Shaping a nanobody against thymidylate synthase

This site on thymidylate synthase from a TACK group archaeon poses a mixed chemical problem. Acidic and basic side chains lie among hydrophobic helix residues and loop backbone, so a binder has to cover nonpolar surface while finding partners for the polar groups it takes away from water.

The target sequence is: MTRTKSIFLWFSVGGLGLRDLRILALIHGWYGKRIVKNIEKRAPDWSVKAAKLPSGLPPILDDTEEYVEGVLKQVDGEAVDLLLFLSEEASTAQLLPDLAEALGAEAVIAPADDYGWLPRGLERQLAEELRSLGVYAVFPRPFCSLSGGEHPAVREFCRRFGAPKLKIRLSGGVVEEVEVVRGAPCGSTHYMAEKLRGVKAEEAPHLAGLYTQLYPCLATHTHDPAIKSSCGTIHISGELAMKAVEKALKEAQTP

The starting nanobody is: EVQLVESGGGLVQPGGSLRLSCAASGFDFGSYWFSWVRQAPGKGLEWIGRIGRYGLADYNPSLKSLVTISRDNSKNTLYLQMNSLRAEDTATYYCARNKGLRGSYDLDVMDYWGQGTTVTVSS

A model of the two together, with the target as the first chain:
Amino acid sequence: MTRTKSIFLWFSVGGLGLRDLRILALIHGWYGKRIVKNIEKRAPDWSVKAAKLPSGLPPILDDTEEYVEGVLKQVDGEAVDLLLFLSEEASTAQLLPDLAEALGAEAVIAPADDYGWLPRGLERQLAEELRSLGVYAVFPRPFCSLSGGEHPAVREFCRRFGAPKLKIRLSGGVVEEVEVVRGAPCGSTHYMAEKLRGVKAEEAPHLAGLYTQLYPCLATHTHDPAIKSSCGTIHISGELAMKAVEKALKEAQTP
Amino acid sequence: EVQLVESGGGLVQPGGSLRLSCAASGFDFGSYWFSWVRQAPGKGLEWIGRIGRYGLADYNPSLKSLVTISRDNSKNTLYLQMNSLRAEDTATYYCARNKGLRGSYDLDVMDYWGQGTTVTVSS
């Protein structure tokens, strides 16, 4: 038998045959709750659990052990494949490297739909700490801009969630059906897709952007220095939805 | 000097149970993840599972219902409990120290191995 690397890949990535993707969402605030609910609804075959991150951490935390143990008490004693770091409070990021190590996570997705959740300096520090632990990490701004990654757990996640990818069926120049192949983790893509039924094909891209921005996805109008646009992450989310609809319309009208 | 020494192997009847031990010395036991791996006669290595610093374990899905990994940091000892043993569980069982999280189920990350202990399941 060839050496066992392929066997270990099978055990680590549910889409490769032996188990489903095991996800733990680390939550502080409203954002993470919405993400978890949407994932549970759209991928019920995945194991998705949530743990609450502590509030009111000091700006500089020298010893994380007490807080890590507090989070671990909320889980059922199994390691996970993928961490979703879904915190609205930047100070909680101090726990992330130790939590990833403690939970055996091979990959982390740490989105920042608002700059204040993860300022760029803190992101760079986390990226280095996670890299030193051998943990793959991506930091999408916003979450729905993520389309893939080098780690199999992130690729498997992005089969269902991330940058919108759609299929559209037209009837008489009107949108009859929208299939969401990949949806924004917050649920905005599915919301937008439902609202597009019955609209004229030529109006659909603009309306997709509008409906995405009307959905409370917590992307903001606040300027994000990590993004070259002056409009913030909510406009990026709308633009991604519009482009996904434009692409889907071209595919529906071209054999 | 880093050492891992397995013990507790032997002959067991089908349907029986056995607990293997792995005594560790020469390093800070509490700082590391560990794995159990087995090799049936004439077969390749099969990863059984791993356990982290805080006691969280992760198992080969095909073996999860049959095994439990635990650790006692005060004794620098790792354990593998096996239940409902069958003839196909006959193998040499190894404990190994993991050097990091990247590919932690990948044998390339296991930097030190014990000598192994043999389990034979036979009537």
């Amino acid at each position: 038998m060839t050496r066992t690397k392929s066997i270990f890949l099978w055990f680590s990535v549910g889409g490769l045959g032996l188990r489903d993707l095991r996800i733990l969402a680390l939550i502080h605030g409203w954002y993470g709750k919405r993400i978890v609910k949407n994932i549970e609804k759209r991928a019920p075959d995945w194991s998705v659990k949530a743990a609450k991150l502590p509030s009111g951490l000091p700006p500089i935390l020298d010893d994380t052990e007490e807080y890590v143990e507090g989070v671990l008490k909320q889980v059922d004693g199994e390691a996970v494949d993928l961490l979703l770091f879904l915190s609205e409070e930047a100070s909680t990021a101090q726990l992330l490297p130790d939590l990833a190590e403690a939970l055996g996570a091979e990959a982390v997705i740490a989105p920042a739909d608002d700059y204040g959740w993860l300022p760029r300096g803190l992101e760079r520090q986390l990226a280095e700490e996670l890299r030193s632990l051998g943990v793959y990490a991506v930091f999408p701004r916003p979450f729905c801009s993520l389309s893939g990654g080098e780690h199999p757990a992130v690729r498997e996640f992005c089969r269902r969630f991330g940058a919108p990818k759609l299929k559209i069926r037209l009837s008489g120049g009107v949108v009859e059906e929208v299939e969401v192949v990949r949806g924004a983790p917050c649920g905005s893509t599915h919301y937008m897709a439902e609202k597009l039924r019955g609209v004229k094909a030529e109006e659909a891209p603009h309306l997709a952007g509008l409906y995405t921005q009307l959905y409370p996805c917590l992307a903001t109008h606040t300027h994000d220095p990590a993004i070259k646009s002056s409009c913030g992450t909510i406009h990026i989310s709308g633009e991604l939805a519009m482009k996904a609809v434009e692409k889907a319309l071209k595919e529906a009208q071209t054999p | 000097e880093v050492q891992l020494v397995e013990s507790g192997g032997g002959l067991v009847q089908p349907g029986g149970s056995l607990r293997l031990s792995c005594a560790a010395s020469g390093f800070d036991f509490g700082s590391y993840w560990f794995s159990w791996v087995r090799q049936a006669p004439g077969k390749g290595l099969e990863w059984i599972g791993r356990i982290g610093r805080y006691g969280l374990a992760d198992y080969n899905p095909s073996l999860k219902s049959l095994v439990t990994i635990s650790r006692d940091n005060s004794k620098n000892t790792l354990y593998l409990q096996m239940n409902s043993l069958r003839a196909e569980d006959t193998a040499t069982y190894y404990c190994a120290r993991n050097k990091g999280l990247r590919g932690s189920y990948d044998l390339d990350v296991m930097d030190y191995w014990g000598q192994g202990t043999t389990v034979t399941v036979s009537s």

Numbering runs sequentially along each chain, without an antibody scheme. Every change is in the binder, whose binding loops are CDR1, CDR2 and CDR3. Each design is made from and compared with the reference, the best design so far. All structures, gains and losses described here are computed estimates, not measurements.

True or false: R50A is predicted to favor binding. False; it is predicted to disfavor it, and the starting design remains the reference. R50 in CDR2 hydrogen bonds to the backbone of target G104, while the alanine design has no reliable pose. A methyl group can neither reach as far nor donate that bond, which may explain the loss.

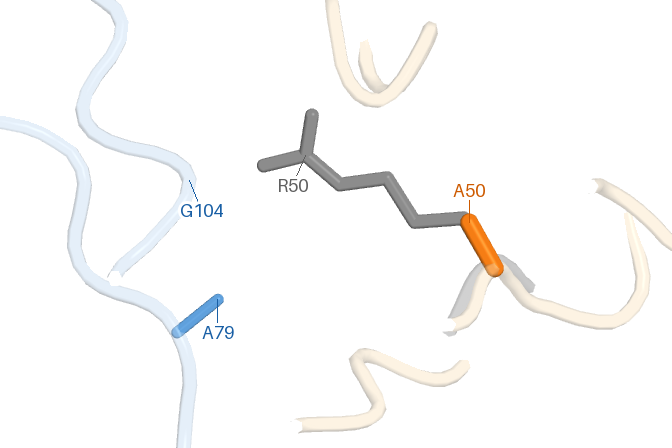
R50A beside target A79 and G104, with the old side chain in gray, the new one in orange and target residues in blue. Each close-up shows one of several predicted models, with close polar atoms joined by dashes; a bond that most other predictions lack is treated as absent in the text.

What is the predicted binding outcome of A57S? An improvement, and this design becomes the reference. A57 in CDR2 makes a backbone-to-backbone hydrogen bond with target A79. Serine keeps it and adds another with G77 in the same target loop, while binder L56 gains packing against target L72 and E78. Since the new bond uses backbone atoms, serine probably helps by changing how the loop sits.

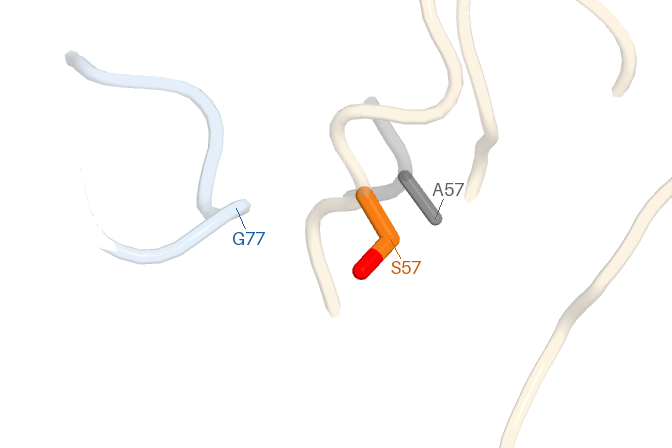
A57S beside target G77.

With S57I/Y112L, is modelled binding tightened or loosened? Loosened, by the look of it, so neither change is kept. I57 retains both backbone bonds, and position 112 in CDR3 has no lasting target contact as either residue. The binder shifts and even adds contacts with target M1, R3 and L133. The contacts do not explain the decline, and neither change can be singled out.

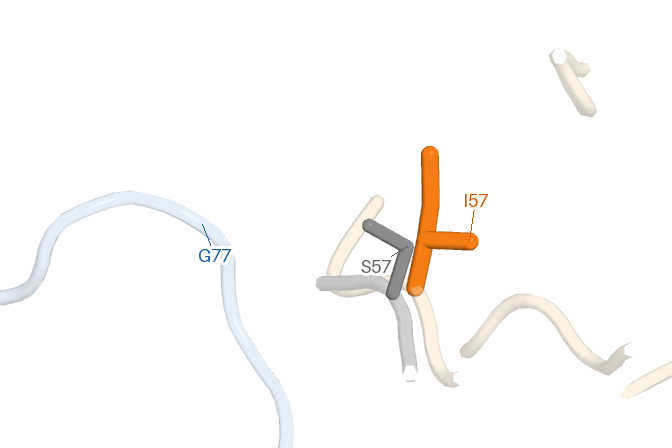
S57I beside target G77.

Assume Y54S is introduced. Is binding predicted to drop? Yes, and steeply. Y54 in CDR2 lies against the target's helical residues E65, V68, E69, L72 and A102, but with serine no dependable complex emerges. A broad ring can cover both hydrophobic side chains and the carbon stems of glutamates, and serine is probably too small to do so. Y54 stays.

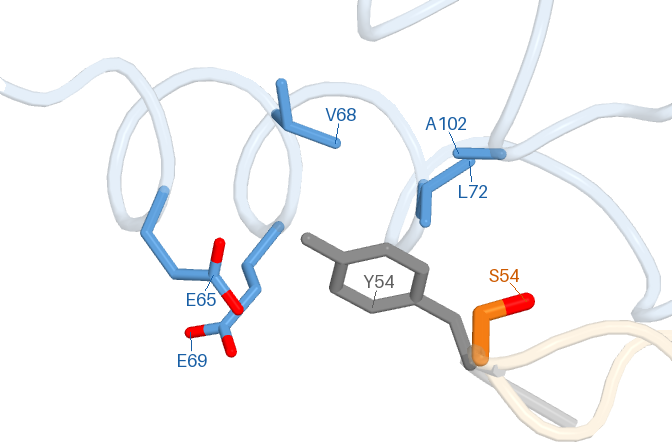
Y54S laid onto the reference pose, with target E65, V68, E69, L72 and A102.

Is it fair to say that R53E/L107F outperforms the reference in predicted binding? No; it underperforms by a wide margin and is set aside. R53 in CDR2 forms a salt bridge with target E101, whereas L107 in CDR3 has no consistent partner. The new design's placement is uncertain. Repulsion between two glutamates is a plausible cause, though the bulkier F107 may contribute.

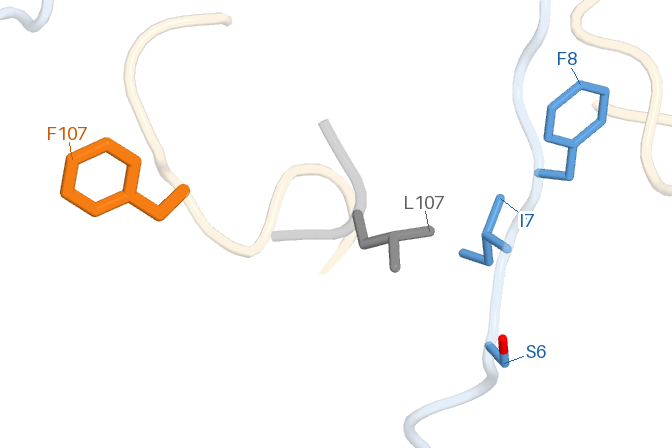
L107F laid onto the reference pose, with target S6, I7 and F8.

Assuming D58L were built, would it be expected to beat the reference at binding? Probably not; it is predicted to fall far short. D58 in CDR2 forms salt bridges with target strand residues R19 and R22 and rests against target A79. Leucine is similar in shape but offers the arginines no charge, which may be why this design finds no convincing pose. D58 is retained.

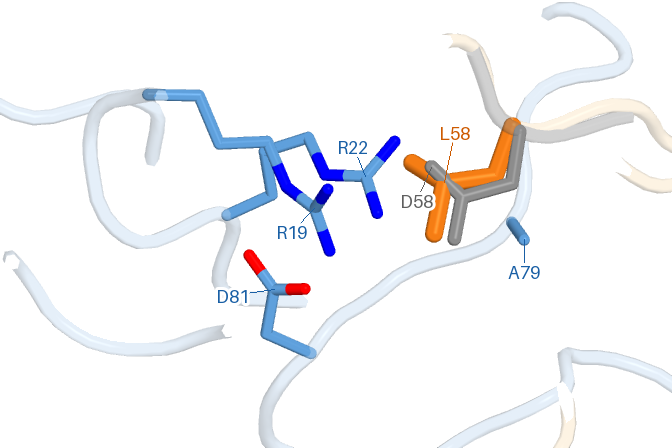
D58L laid onto the reference pose, with target R19, R22, A79 and D81.

True or false: W33Y would favor computed binding. False; it would strongly disfavor it, so W33 stays. This CDR1 tryptophan presses against target A79, L103 and G104 and hydrogen bonds to both the backbone and side chain of target E101. With tyrosine, the pose is unresolved. An aromatic ring alone seems insufficient, perhaps because the indole combines a wider surface with a well-placed hydrogen bond donor.

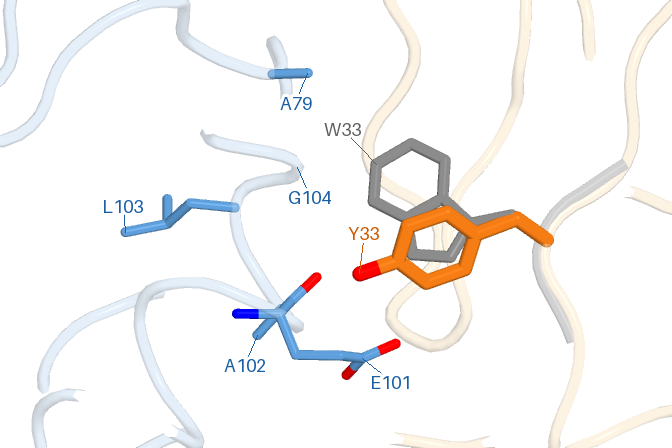
W33Y laid onto the reference pose, with target A79, E101, A102, L103 and G104.

What does D111S do to predicted binding? It brings a large reduction and is not kept. Neither aspartate nor serine at this CDR3 position holds a contact with the target, yet binder W33 loses its bond to the backbone of target E101. D111 may support the shape of the binding loops, although the contacts do not show how.

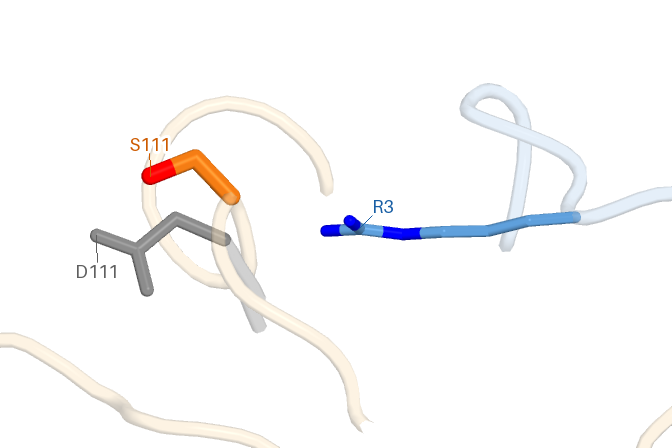
D111S with target R3.

Does D58W/D111Y tighten or loosen modelled binding? It appears to loosen it greatly, and the reference stands. The pair removes the charge that engages target R19 and R22, along with the noncontacting aspartate in CDR3, and no trustworthy pose results. Each position also suffers when changed alone to another residue, so both changes could contribute.

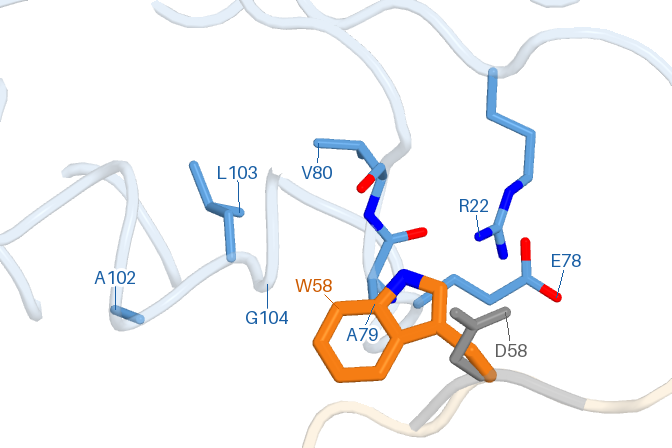
D58W laid onto the reference pose, with target R22, E78, A79, V80, A102, L103 and G104.

Suppose L56I is introduced. Is binding predicted to drop? No, it is predicted to rise, and this design becomes the reference. L56 in CDR2 touches target L72, G77, E78 and L103. Isoleucine keeps the last three and exchanges L72 for A79. The two side chains are equally large and both nonpolar, so branching nearer the backbone may simply fit this target loop better.

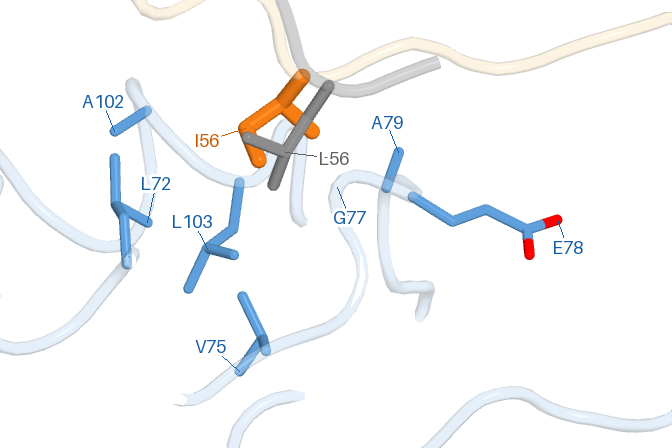
L56I among target L72, V75, G77, E78, A79, A102 and L103.

Is it accurate to say that R50Y outperforms the reference in computed binding? No; it does far worse, and R50 stays. Arginine lies against target G104 and bonds to its backbone, while tyrosine only grazes target A79 and G104. The binder moves, and its W33 loses the bond to the target E101 backbone and its packing with target L103 and G104. Since alanine also falls short, the position seems to need arginine's long, flexible donor.

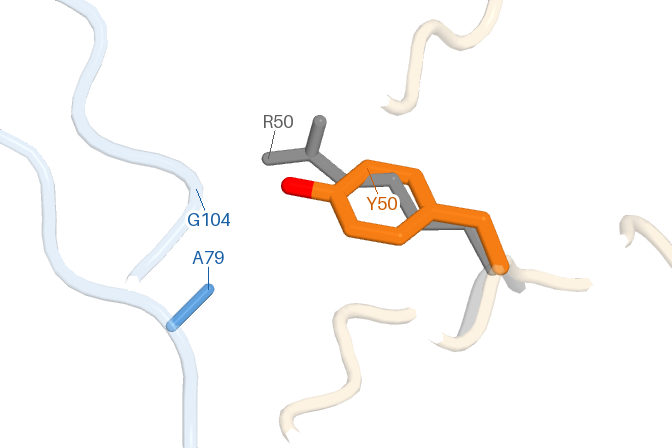
R50Y beside target A79 and G104.

If L101P/Y105G were built, would it be expected to bind better than the reference? Most likely, yes, and both CDR3 changes are carried forward. Binder L101 contacts target E101 and V135 and shares a backbone bond with target L133. Proline gives up that bond and nestles against target E101, G104 and L133. Binder Y105 leans on target F11 and P152, whereas glycine makes backbone bonds with target F11 and S12. The pose shifts as well. Stiffening one point and freeing another may help the loop meet the target, but the credit belongs to the pair.

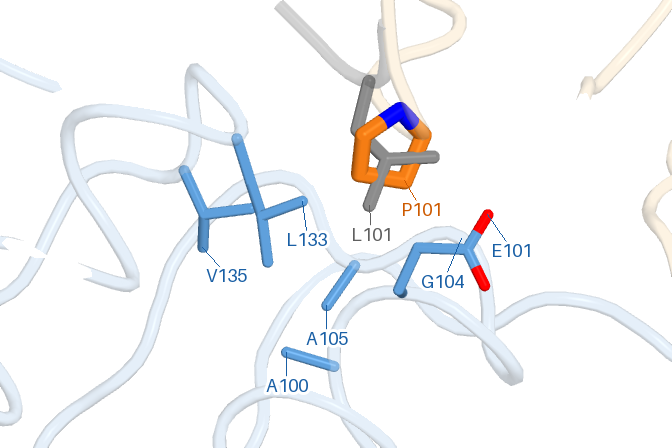
L101P among target A100, E101, G104, A105, L133 and V135.

True or false: R53N/I56K is predicted to favor binding. False; it is predicted to weaken it sharply, and both changes are dropped. Asparagine cannot preserve the salt bridge from binder R53 to target E101, and lysine brings a charge where binder I56 fits against target G77, E78, A79 and L103. No clear pose emerges, and either change could be responsible.

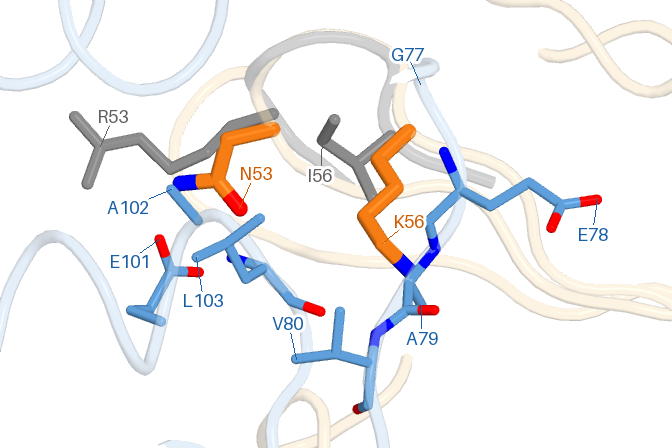
R53N/I56K laid onto the reference pose, with target G77, E78, A79, V80, E101, A102 and L103.

What is the computed binding outcome of I56R? A large reduction, so I56 stays. Isoleucine sits between the target's G77 to A79 loop and L103, whereas the arginine design cannot be placed reliably. Although target E78 offers an opposite charge nearby, this spot apparently suits a compact hydrophobic side chain better than a long, charged one.

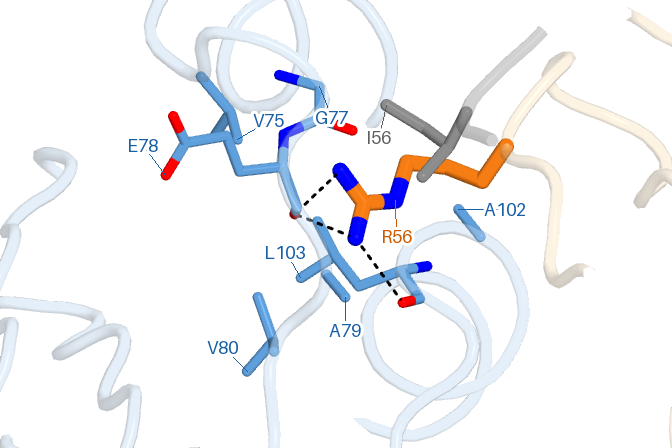
I56R laid onto the reference pose, with target V75, G77, E78, A79, V80, A102 and L103.

With Y54R/P101D, is predicted binding tightened or loosened? Much loosened, it seems, and the reference is unchanged. Charged residues replace both the ring that covers target V68, L72 and their neighbors and the proline beside target E101, G104 and L133, leaving the pose in doubt. Lost packing and repulsion between binder D101 and target E101 are both plausible, but their effects cannot be separated.

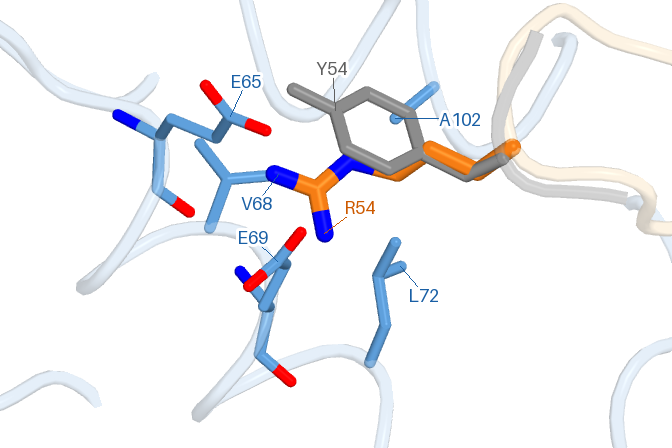
Y54R laid onto the reference pose, with target E65, V68, E69, L72 and A102.

The best design overall carries L56I/A57S/L101P/Y105G. It is predicted to bind far better than the start, with a confidently modelled interface.

Its sequence is: EVQLVESGGGLVQPGGSLRLSCAASGFDFGSYWFSWVRQAPGKGLEWIGRIGRYGISDYNPSLKSLVTISRDNSKNTLYLQMNSLRAEDTATYYCARNKGPRGSGDLDVMDYWGQGTTVTVSS

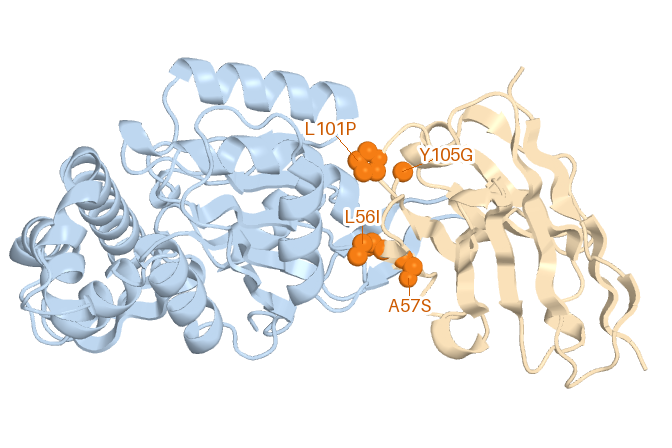
The whole final complex, with the target in pale blue, the binder in pale orange and side chains that differ from the start as orange spheres.

The predictions favor an interface carried by CDR2 and W33. On the binder, that means tryptophan at 33 for target E101, L103 and G104, a broad tyrosine ring at 54 for the helical patch, and a compact hydrophobic residue at 56, preferably isoleucine. Around these, binder R50 bonds to the target G104 backbone, S57 pairs its backbone with target G77 and A79, and D58 supplies the negative charge for target R19 and R22. Binder R53 complements target E101, though it is never changed alone. In CDR3, P101 and G105 are favored together, and D111 is worth keeping despite having no steady target contact.

The predictions argue against shrinking binder residue 50 or 54, putting tyrosine at 33 or 50, placing a positive charge at 56, or giving up the aspartate at 58 or 111.